User: The target is a DUF1579 domain-containing protein from the Bacteroidota/Chlorobiota group.

Target sequence: MKKIFLLTVFMVAYSVNLQAQGASKEEMMKSWQAYMTPGEVHKMLNKYNGVWSEEVTMWMDPSAPPTKSKAKASNRMIFGGRYQESKHVGTMDGKLFEGMSILGYDNAKKMFQSTWIDNMGTGIMYMEGTWDEASKTIHFKGTCVNPSNGQDMMVREEYMIIDNNNHKLAMYMTMPGQPEMKSMEIMLKRMGKMPSKK

Starting antibody Fv, numbered sequentially along each chain: VH: EVKLVESGGGLVKPGGSLKLSCTASGITISKYGFSWVRQIPEKRLEWVASIITQGNTFYPDSVKGRFTISRDNVRNILYLQMSSLRSEDTALYYCARDFRLDYWGQGTLVTVSS VL: DIVMTQAAFSNPVTLGTSASISCRSTKSLVDFFGKLKLYWYLQKPGQSPQLLIYQGTKRFSGVPDRFSSSGSGTDFTLRISRVEAEDVGVYYCAQTVGFPLTFGGGTKLEIK

This is the structural model for those sequences.
């Protein structure tokens, strides 16, 4: 009840503000409809539901060979096809690793928005992304905290859609006083769909 | 067995140039970073160059712009190109694997003297 | 630059007793991943340096367990229990948390 009421109040207040700015009623309704309605990007993300194998390569010491590990991601669209929830399970240093992302596309901003949380940290990593048609790649930018000093570091990701069954993620970090370096690479291969809930 | 062998040291006049080589066996150099470290005889160790697996290179201010680290992955050879040499560059030059510096060669002596 | 400081000589020791070698850094050697980027090397007379300890406390392959390292983010100690004649040489600490990579000035192990 309170959540429905707050949404209704927000929608009414937004409409009144647009009218005060001289926007036509038709333009306001069109803008709200576009914002509220899953579009072609959300349909694209829906194609990637299911279970994916992940071959993870990490460069924790850039002068040494990278370490390799495996994980699985379970992807599904939630809230009427508006967000992709991805749950990741693997092993790090012989212990269970768990991570979760929420990926959306804001129709008003025309940007991808992604969050990451896991069982190794206490923060939420946020990134914004744009599509590059030539490379079939989402280019994400954001920050993460450096736990040693509490300051933000720049993070860049390239999420390439190779085909419907094969994706590649490359993550780059910029350490203080150093050039940008690749920190992680993931080859994602479709295994199948999530099991049905019965 | 990992083995690193430096060569190319010698006597050179100030302002001159010299190219050092580090020949690796028992290891594929493209899979690792490498460093050059110099030592004034029986004194301090000084790092002078590194190259990482991704190809980025690093130098201290004392040699930046004068020294260039590179590698030939086909021949499995690491290089240090030195130019504008000064007397203070006189040292025994070692190549070593990665930032741990876990394997070292025996060194090649560079003497910069008039 | 991160300065690594060592005394030039250890206290002289009798064979079979313990020796301690100190190293201090001007900054913490803990990196972004929480790894301690402190390294110890031994240079025996007429030889190249050899790695003893990496990542603060881990012994390199083939290093006897009588070598150990302890310390905080800026103060470190290499301990040699039951010193042997083959342990004679100069001991260097080094850091790889930041550029330039830097070494201590070296500590010569003296035996009575």

Advisor: Every structure and outcome here is computed, and none comes from a binding measurement.

User: What happens with VH G33T, VH F99H and VL F32H?

Advisor: This mutant is predicted to bind far worse, with no reliable pose. In the starting design, VH G33 and F99 hydrogen-bond through their backbones to target S63, while VL F32 rests against target C144, P147, M153 and M173. Histidine may be too polar for that greasy patch, though any of the substitutions could be responsible.

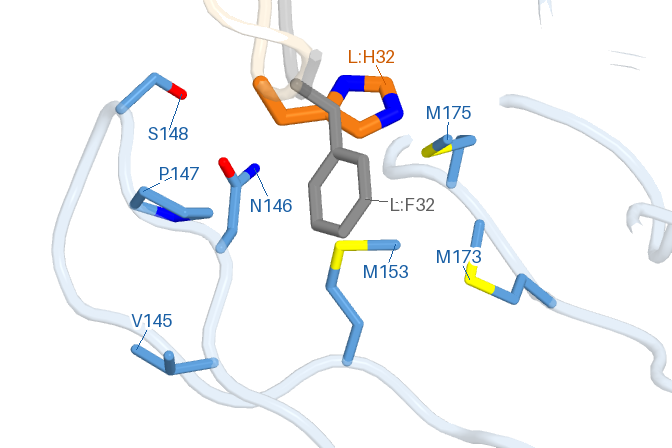
VL F32H overlaid on the earlier pose near target P147, M153 and M173, with the old side chain gray, the new orange and the target blue. These views use one predicted model apiece and draw its polar contacts as dashes; the text counts only contacts that most of the models share.

User: And VH Y32V, T53W and F99N?

Advisor: It is far inferior by the score, and its placement is uncertain. Originally, VH Y32 touches target P65, VH T53 hydrogen-bonds to the target P62 backbone, and VH F99 covers target P62 and S63. Removing two rings and adding bulk may spoil the fit around this loop.

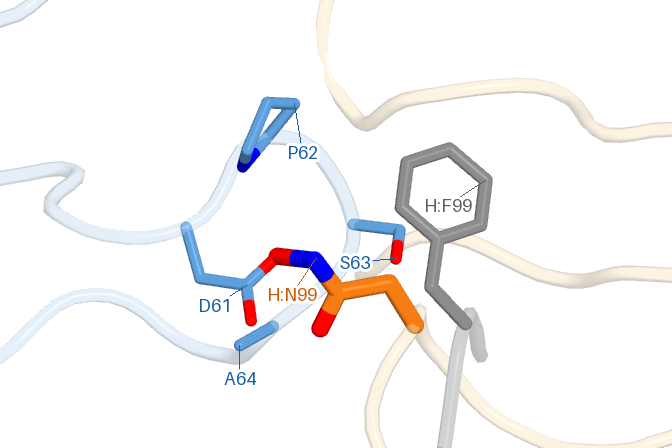
VH F99N beside target D61, P62, S63 and A64.

User: What about VH T53W with Q54E?

Advisor: The pair is predicted to bind much worse, without a dependable pose. VH Q54 normally hydrogen-bonds to the backbone of target K182. Glutamate cannot donate a hydrogen bond as glutamine can, and tryptophan may crowd target P62.

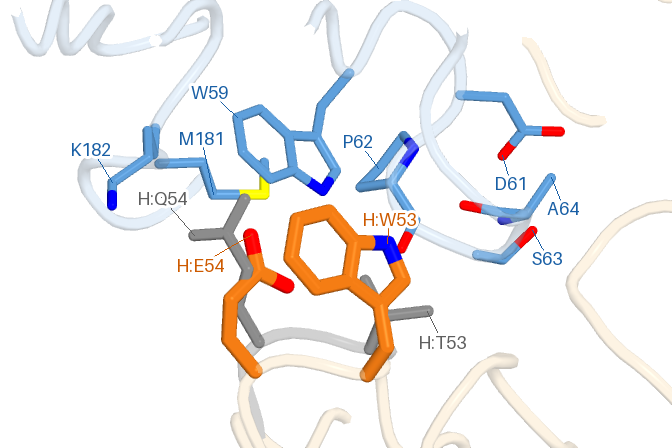
VH T53W and Q54E on the earlier pose, near target W59, P62 and K182.

User: How do VH Q54W, VL F32V and VL F99D fare?

Advisor: By the score they are far inferior, and no trustworthy complex emerges. They replace the glutamine bonded to target K182, shrink the ring beside target M153 and M173, and put a charge where VL F99 meets target Q178. Each could be costly.

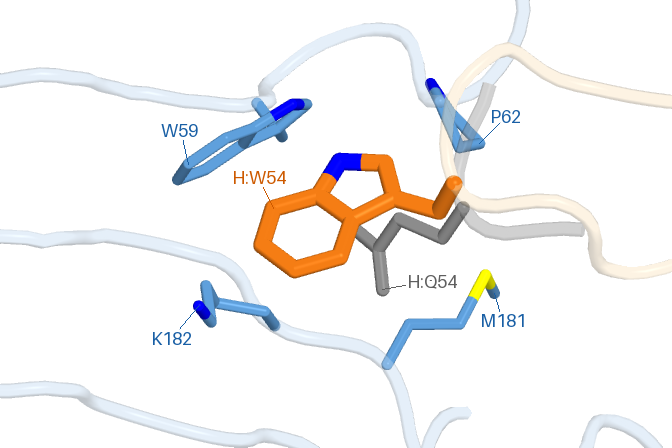
VH Q54W superimposed on the earlier pose, near target W59, M181 and K182.

User: Suppose we combine VH F99I and VL V30R?

Advisor: That is predicted to bind far worse, leaving the pose unresolved. VL V30 only grazes target S148 beforehand, whereas VH F99 lies against target P62 and S63. Branched isoleucine may substitute poorly for a flat ring.

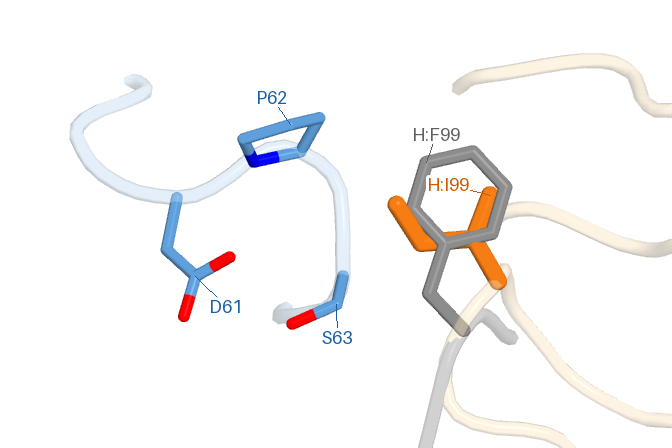
VH F99I with target D61, P62 and S63.

User: And VH F99I with VL F33E?

Advisor: This mutant is also far inferior by the score, with no clear docking. Besides losing the VH ring, it puts a carboxylate where VL F33 touches target M60, probably an unfavorable neighbor for a charge.

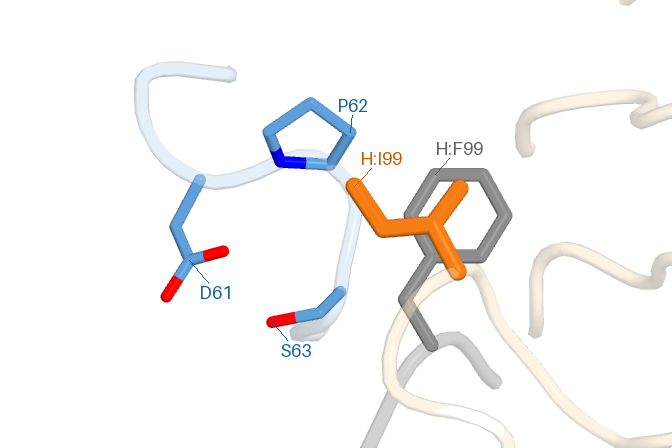
VH F99I next to target D61, P62 and S63.

User: What comes of VH T53V, VH D98F and VL F33I?

Advisor: Together they are predicted to bind much worse, and the pose is unreliable. The original residues contact target P62, S63 and M60, respectively. All three replacements are hydrophobic, so greasiness alone apparently does not suffice.

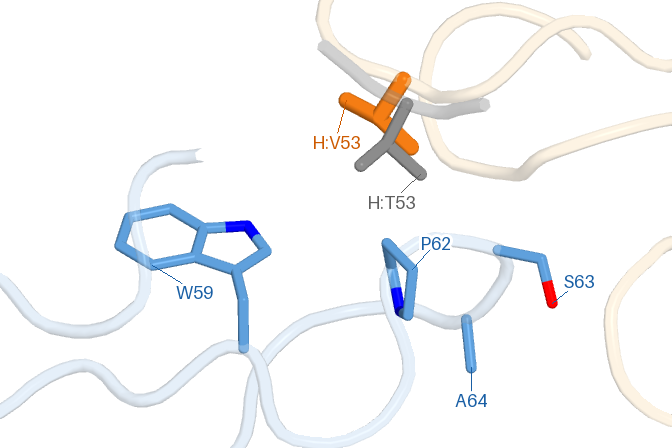
VH T53V placed on the earlier pose, near target P62, S63 and A64.

User: What does VL F33Y do alone?

Advisor: It is predicted to bind better and becomes the running best. Tyrosine keeps phenylalanine's contact with target M60 and also reaches target M58. Aromatic rings pair well with methionine, and the hydroxyl's extra reach may explain the gain.

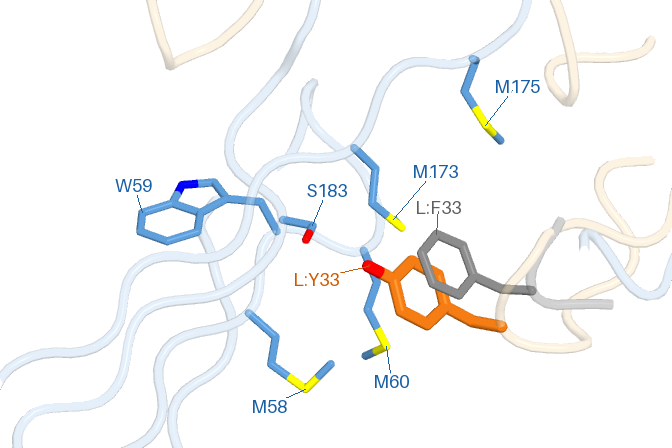
VL F33Y among target M58, W59, M60 and M173.

User: On that background, what about VH T53Q, VH Q54N and VL K35Y?

Advisor: The mutant is far inferior to the running best by the score, and cannot be placed reliably. Tyrosine forfeits the salt bridge from VL K35 to target D93. Asparagine may fall short of the target K182 backbone, and glutamine may fit poorly beside target P62.

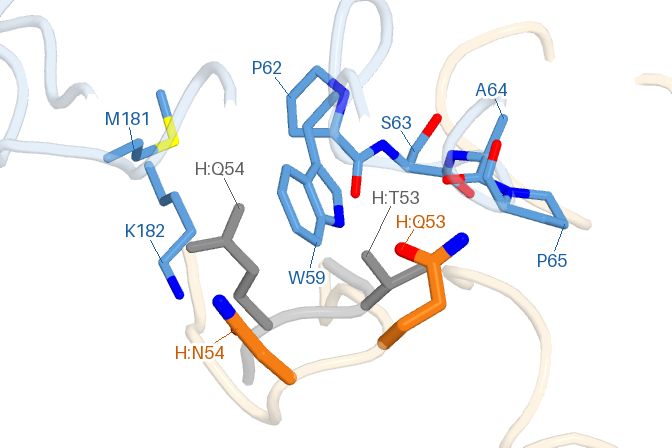
VH T53Q and Q54N overlaid on the earlier pose, near target P62, S63 and K182.

User: And VH I52T with VL G98F?

Advisor: They are about level by the score, so neither is carried forward. VH I52 touches target P62, S63 and M181, but threonine retains only P62. VL F98 brushes target N146 and S148, where glycine has no steady contact. VH N56 and F58 pick up target M181 and Q178, respectively, so gains may offset losses.

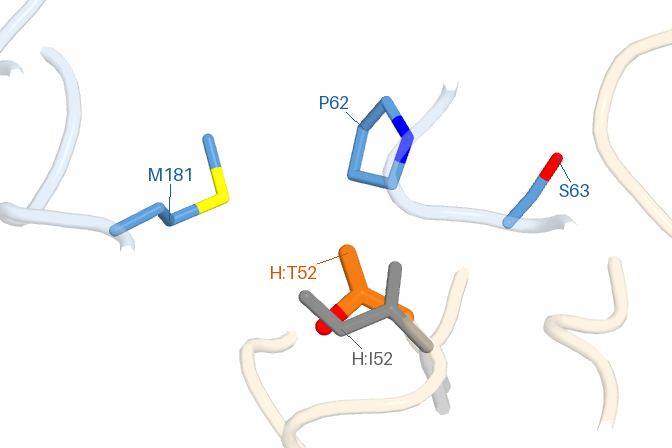
VH I52T near target P62, S63 and M181.

User: How about VH T53V, VL F32M and VL G98F?

Advisor: This combination is predicted to bind better, and all three join the running best. VH V53 loses threonine's side-chain hydrogen bond but keeps the backbone bond to target P62 and adds contact with target A64. VL M32 gives up target C144 and P147 while staying against M153 and M173, where a flexible nonpolar chain plausibly fits well.

VL F98 now leans on target Q178, and VL F99 switches from packing against that residue to a backbone hydrogen bond with it. Elsewhere, VH Q54 gains target W59, VL V30 settles against target S148, and VH I52 loses target S63. No single substitution can take the credit, but valine at VH 53 is evidently acceptable in this company.

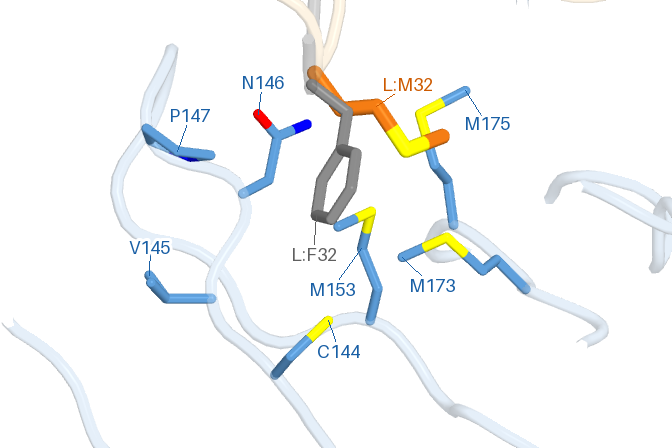
VL F32M near target P147, M153, M173 and M175.

User: What happens with VH F99M, VL D31P and VL F99H?

Advisor: It is far inferior by the score, with no credible pose. VH F99 loses its ring beside target P62 and S63, and VL F99, now against target P179 and M181, becomes more polar. VL D31 only skims target N146 and S148, but proline could distort its loop.

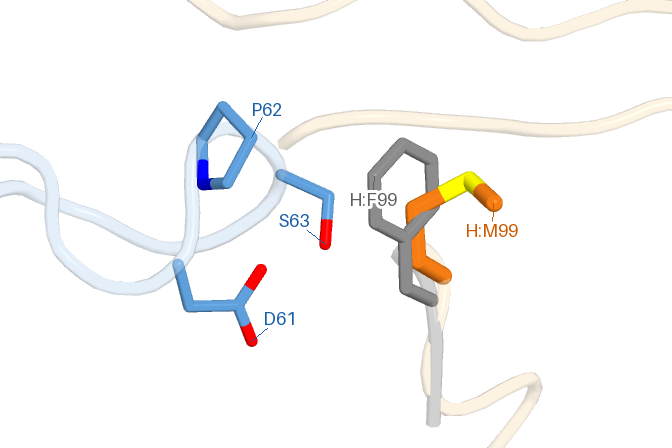
VH F99M set on the earlier pose, near target D61, P62 and S63.

User: And VH F99V by itself?

Advisor: Valine is predicted to bind far worse, and this substitution alone leaves the pose uncertain. Its backbone could in principle still bond to target S63, so the lost ring against target P62 and S63 is the likely cause. That fits the poor results of mutants carrying histidine, asparagine, isoleucine or methionine here.

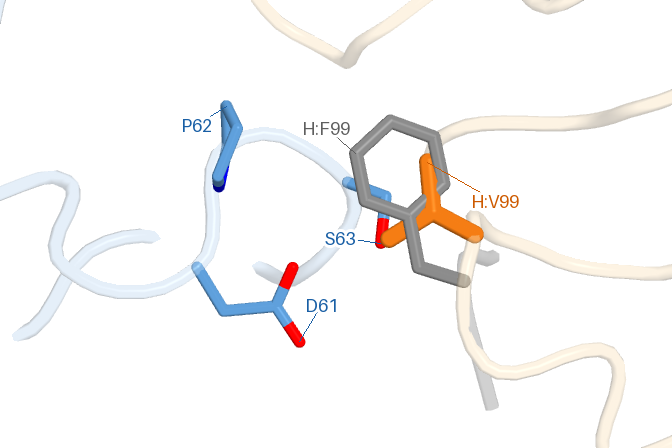
VH F99V overlaid on the earlier pose beside target D61, P62 and S63.

User: What about VH Y32W and D98M?

Advisor: The pair is superior by the score and enters the running best. Tryptophan keeps tyrosine's contact with target P65 and extends to A64, probably through its broader ring. Methionine touches target S63 just as aspartate does, so the contacts reveal no advantage, although removing a charge there might help. Their contributions cannot be separated.

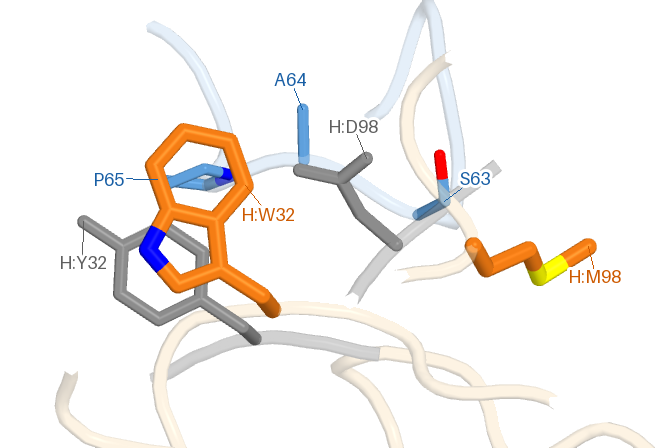
VH Y32W and D98M with target S63, A64 and P65.

User: How does VH V53M with VL F99N compare?

Advisor: It is predicted to bind much worse and lacks a dependable pose. Methionine may be too long for valine's place against target S63 and A64, while asparagine removes the ring covering target P179 and M181.

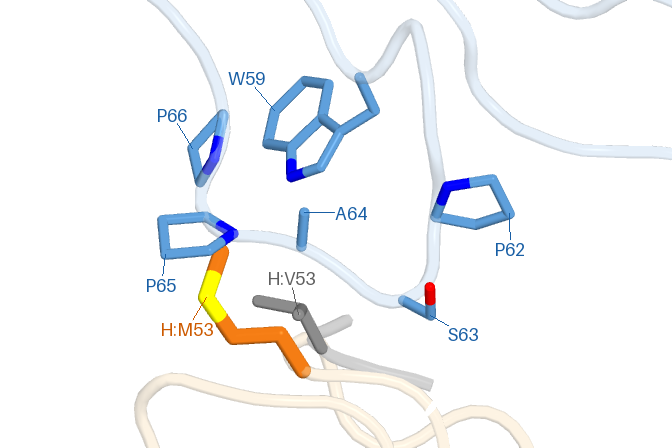
VH V53M laid onto the earlier pose, near target P62, S63 and A64.

User: And VH G33D, VH I52L and VL M32F?

Advisor: The score marks this mutant as far inferior, with its placement in doubt. VL M32 touches target M153, M173 and M175, but phenylalanine occupies that position in earlier well-defined complexes. Suspicion therefore leans toward aspartate crowding the VH G33 backbone bond to target S63, or leucine fitting differently against target P62.

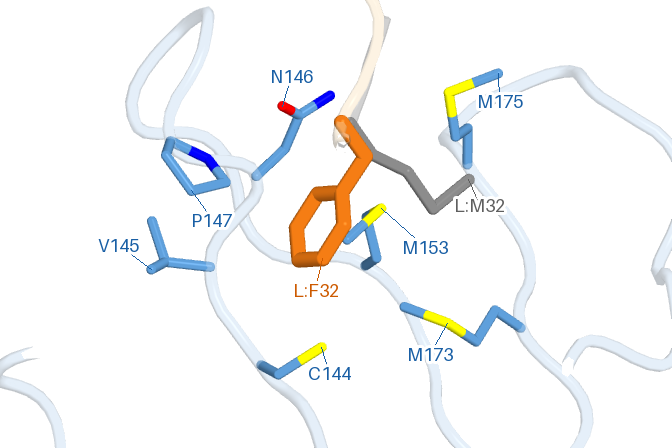
VL M32F on the earlier pose, near target M153, M173 and M175.

User: What do VH F58W and VL V97F do?

Advisor: They are predicted to bind far worse, with no reliable complex. VH F58 already sits against target P179 and M181, and VL V97 lightly touches target M175 and Q178. Enlarging both may overfill this region.

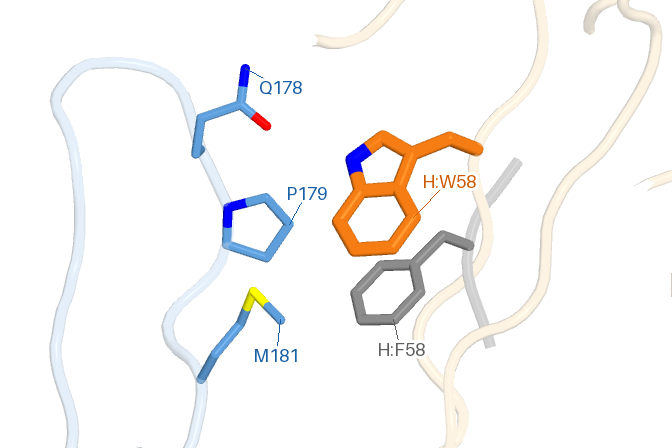
VH F58W beside target Q178, P179 and M181.

User: Which design is best overall, and what does this target want?

Advisor: The best carries VH Y32W, T53V and D98M with VL F32M, F33Y and G98F. It is predicted to bind far better than the starting design, with a confidently modelled interface.

Final sequence: VH: EVKLVESGGGLVKPGGSLKLSCTASGITISKWGFSWVRQIPEKRLEWVASIIVQGNTFYPDSVKGRFTISRDNVRNILYLQMSSLRSEDTALYYCARMFRLDYWGQGTLVTVSS VL: DIVMTQAAFSNPVTLGTSASISCRSTKSLVDMYGKLKLYWYLQKPGQSPQLLIYQGTKRFSGVPDRFSSSGSGTDFTLRISRVEAEDVGVYYCAQTVFFPLTFGGGTKLEIK

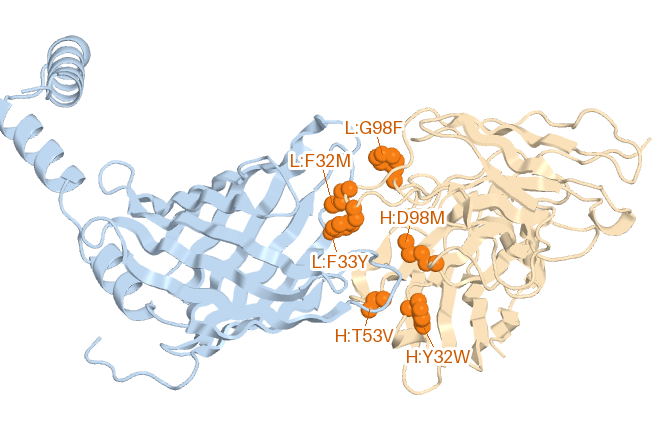
The whole final complex, with the target pale blue, the binder pale orange and side chains that differ from the start as orange spheres.

The predictions favor a close fit around the target loop from D61 to P65. Phenylalanine at VH 99 has the clearest support, joined by a broad ring at VH 32, a compact residue at VH 53 and methionine at VH 98. VH G33 and V53 supply backbone hydrogen bonds, VH I52 touches target P62, and VL K37 forms a salt bridge with target D61.

Against the target's methionines, the predictions favor methionine at VL 32 and tyrosine at VL 33. Phenylalanines at VH 58, VL 98 and VL 99 cover target Q178, P179 and M181, while glutamine at VH 54 bonds to the target K182 backbone.

Above all, the predictions argue against replacing VH F99. More tentatively, since the evidence comes from combined substitutions, they disfavor side chains at VH 33, long or bulky ones at VH 53, replacing VH Q54, and charged or small polar residues in place of the rings at VL 33 and VL 99.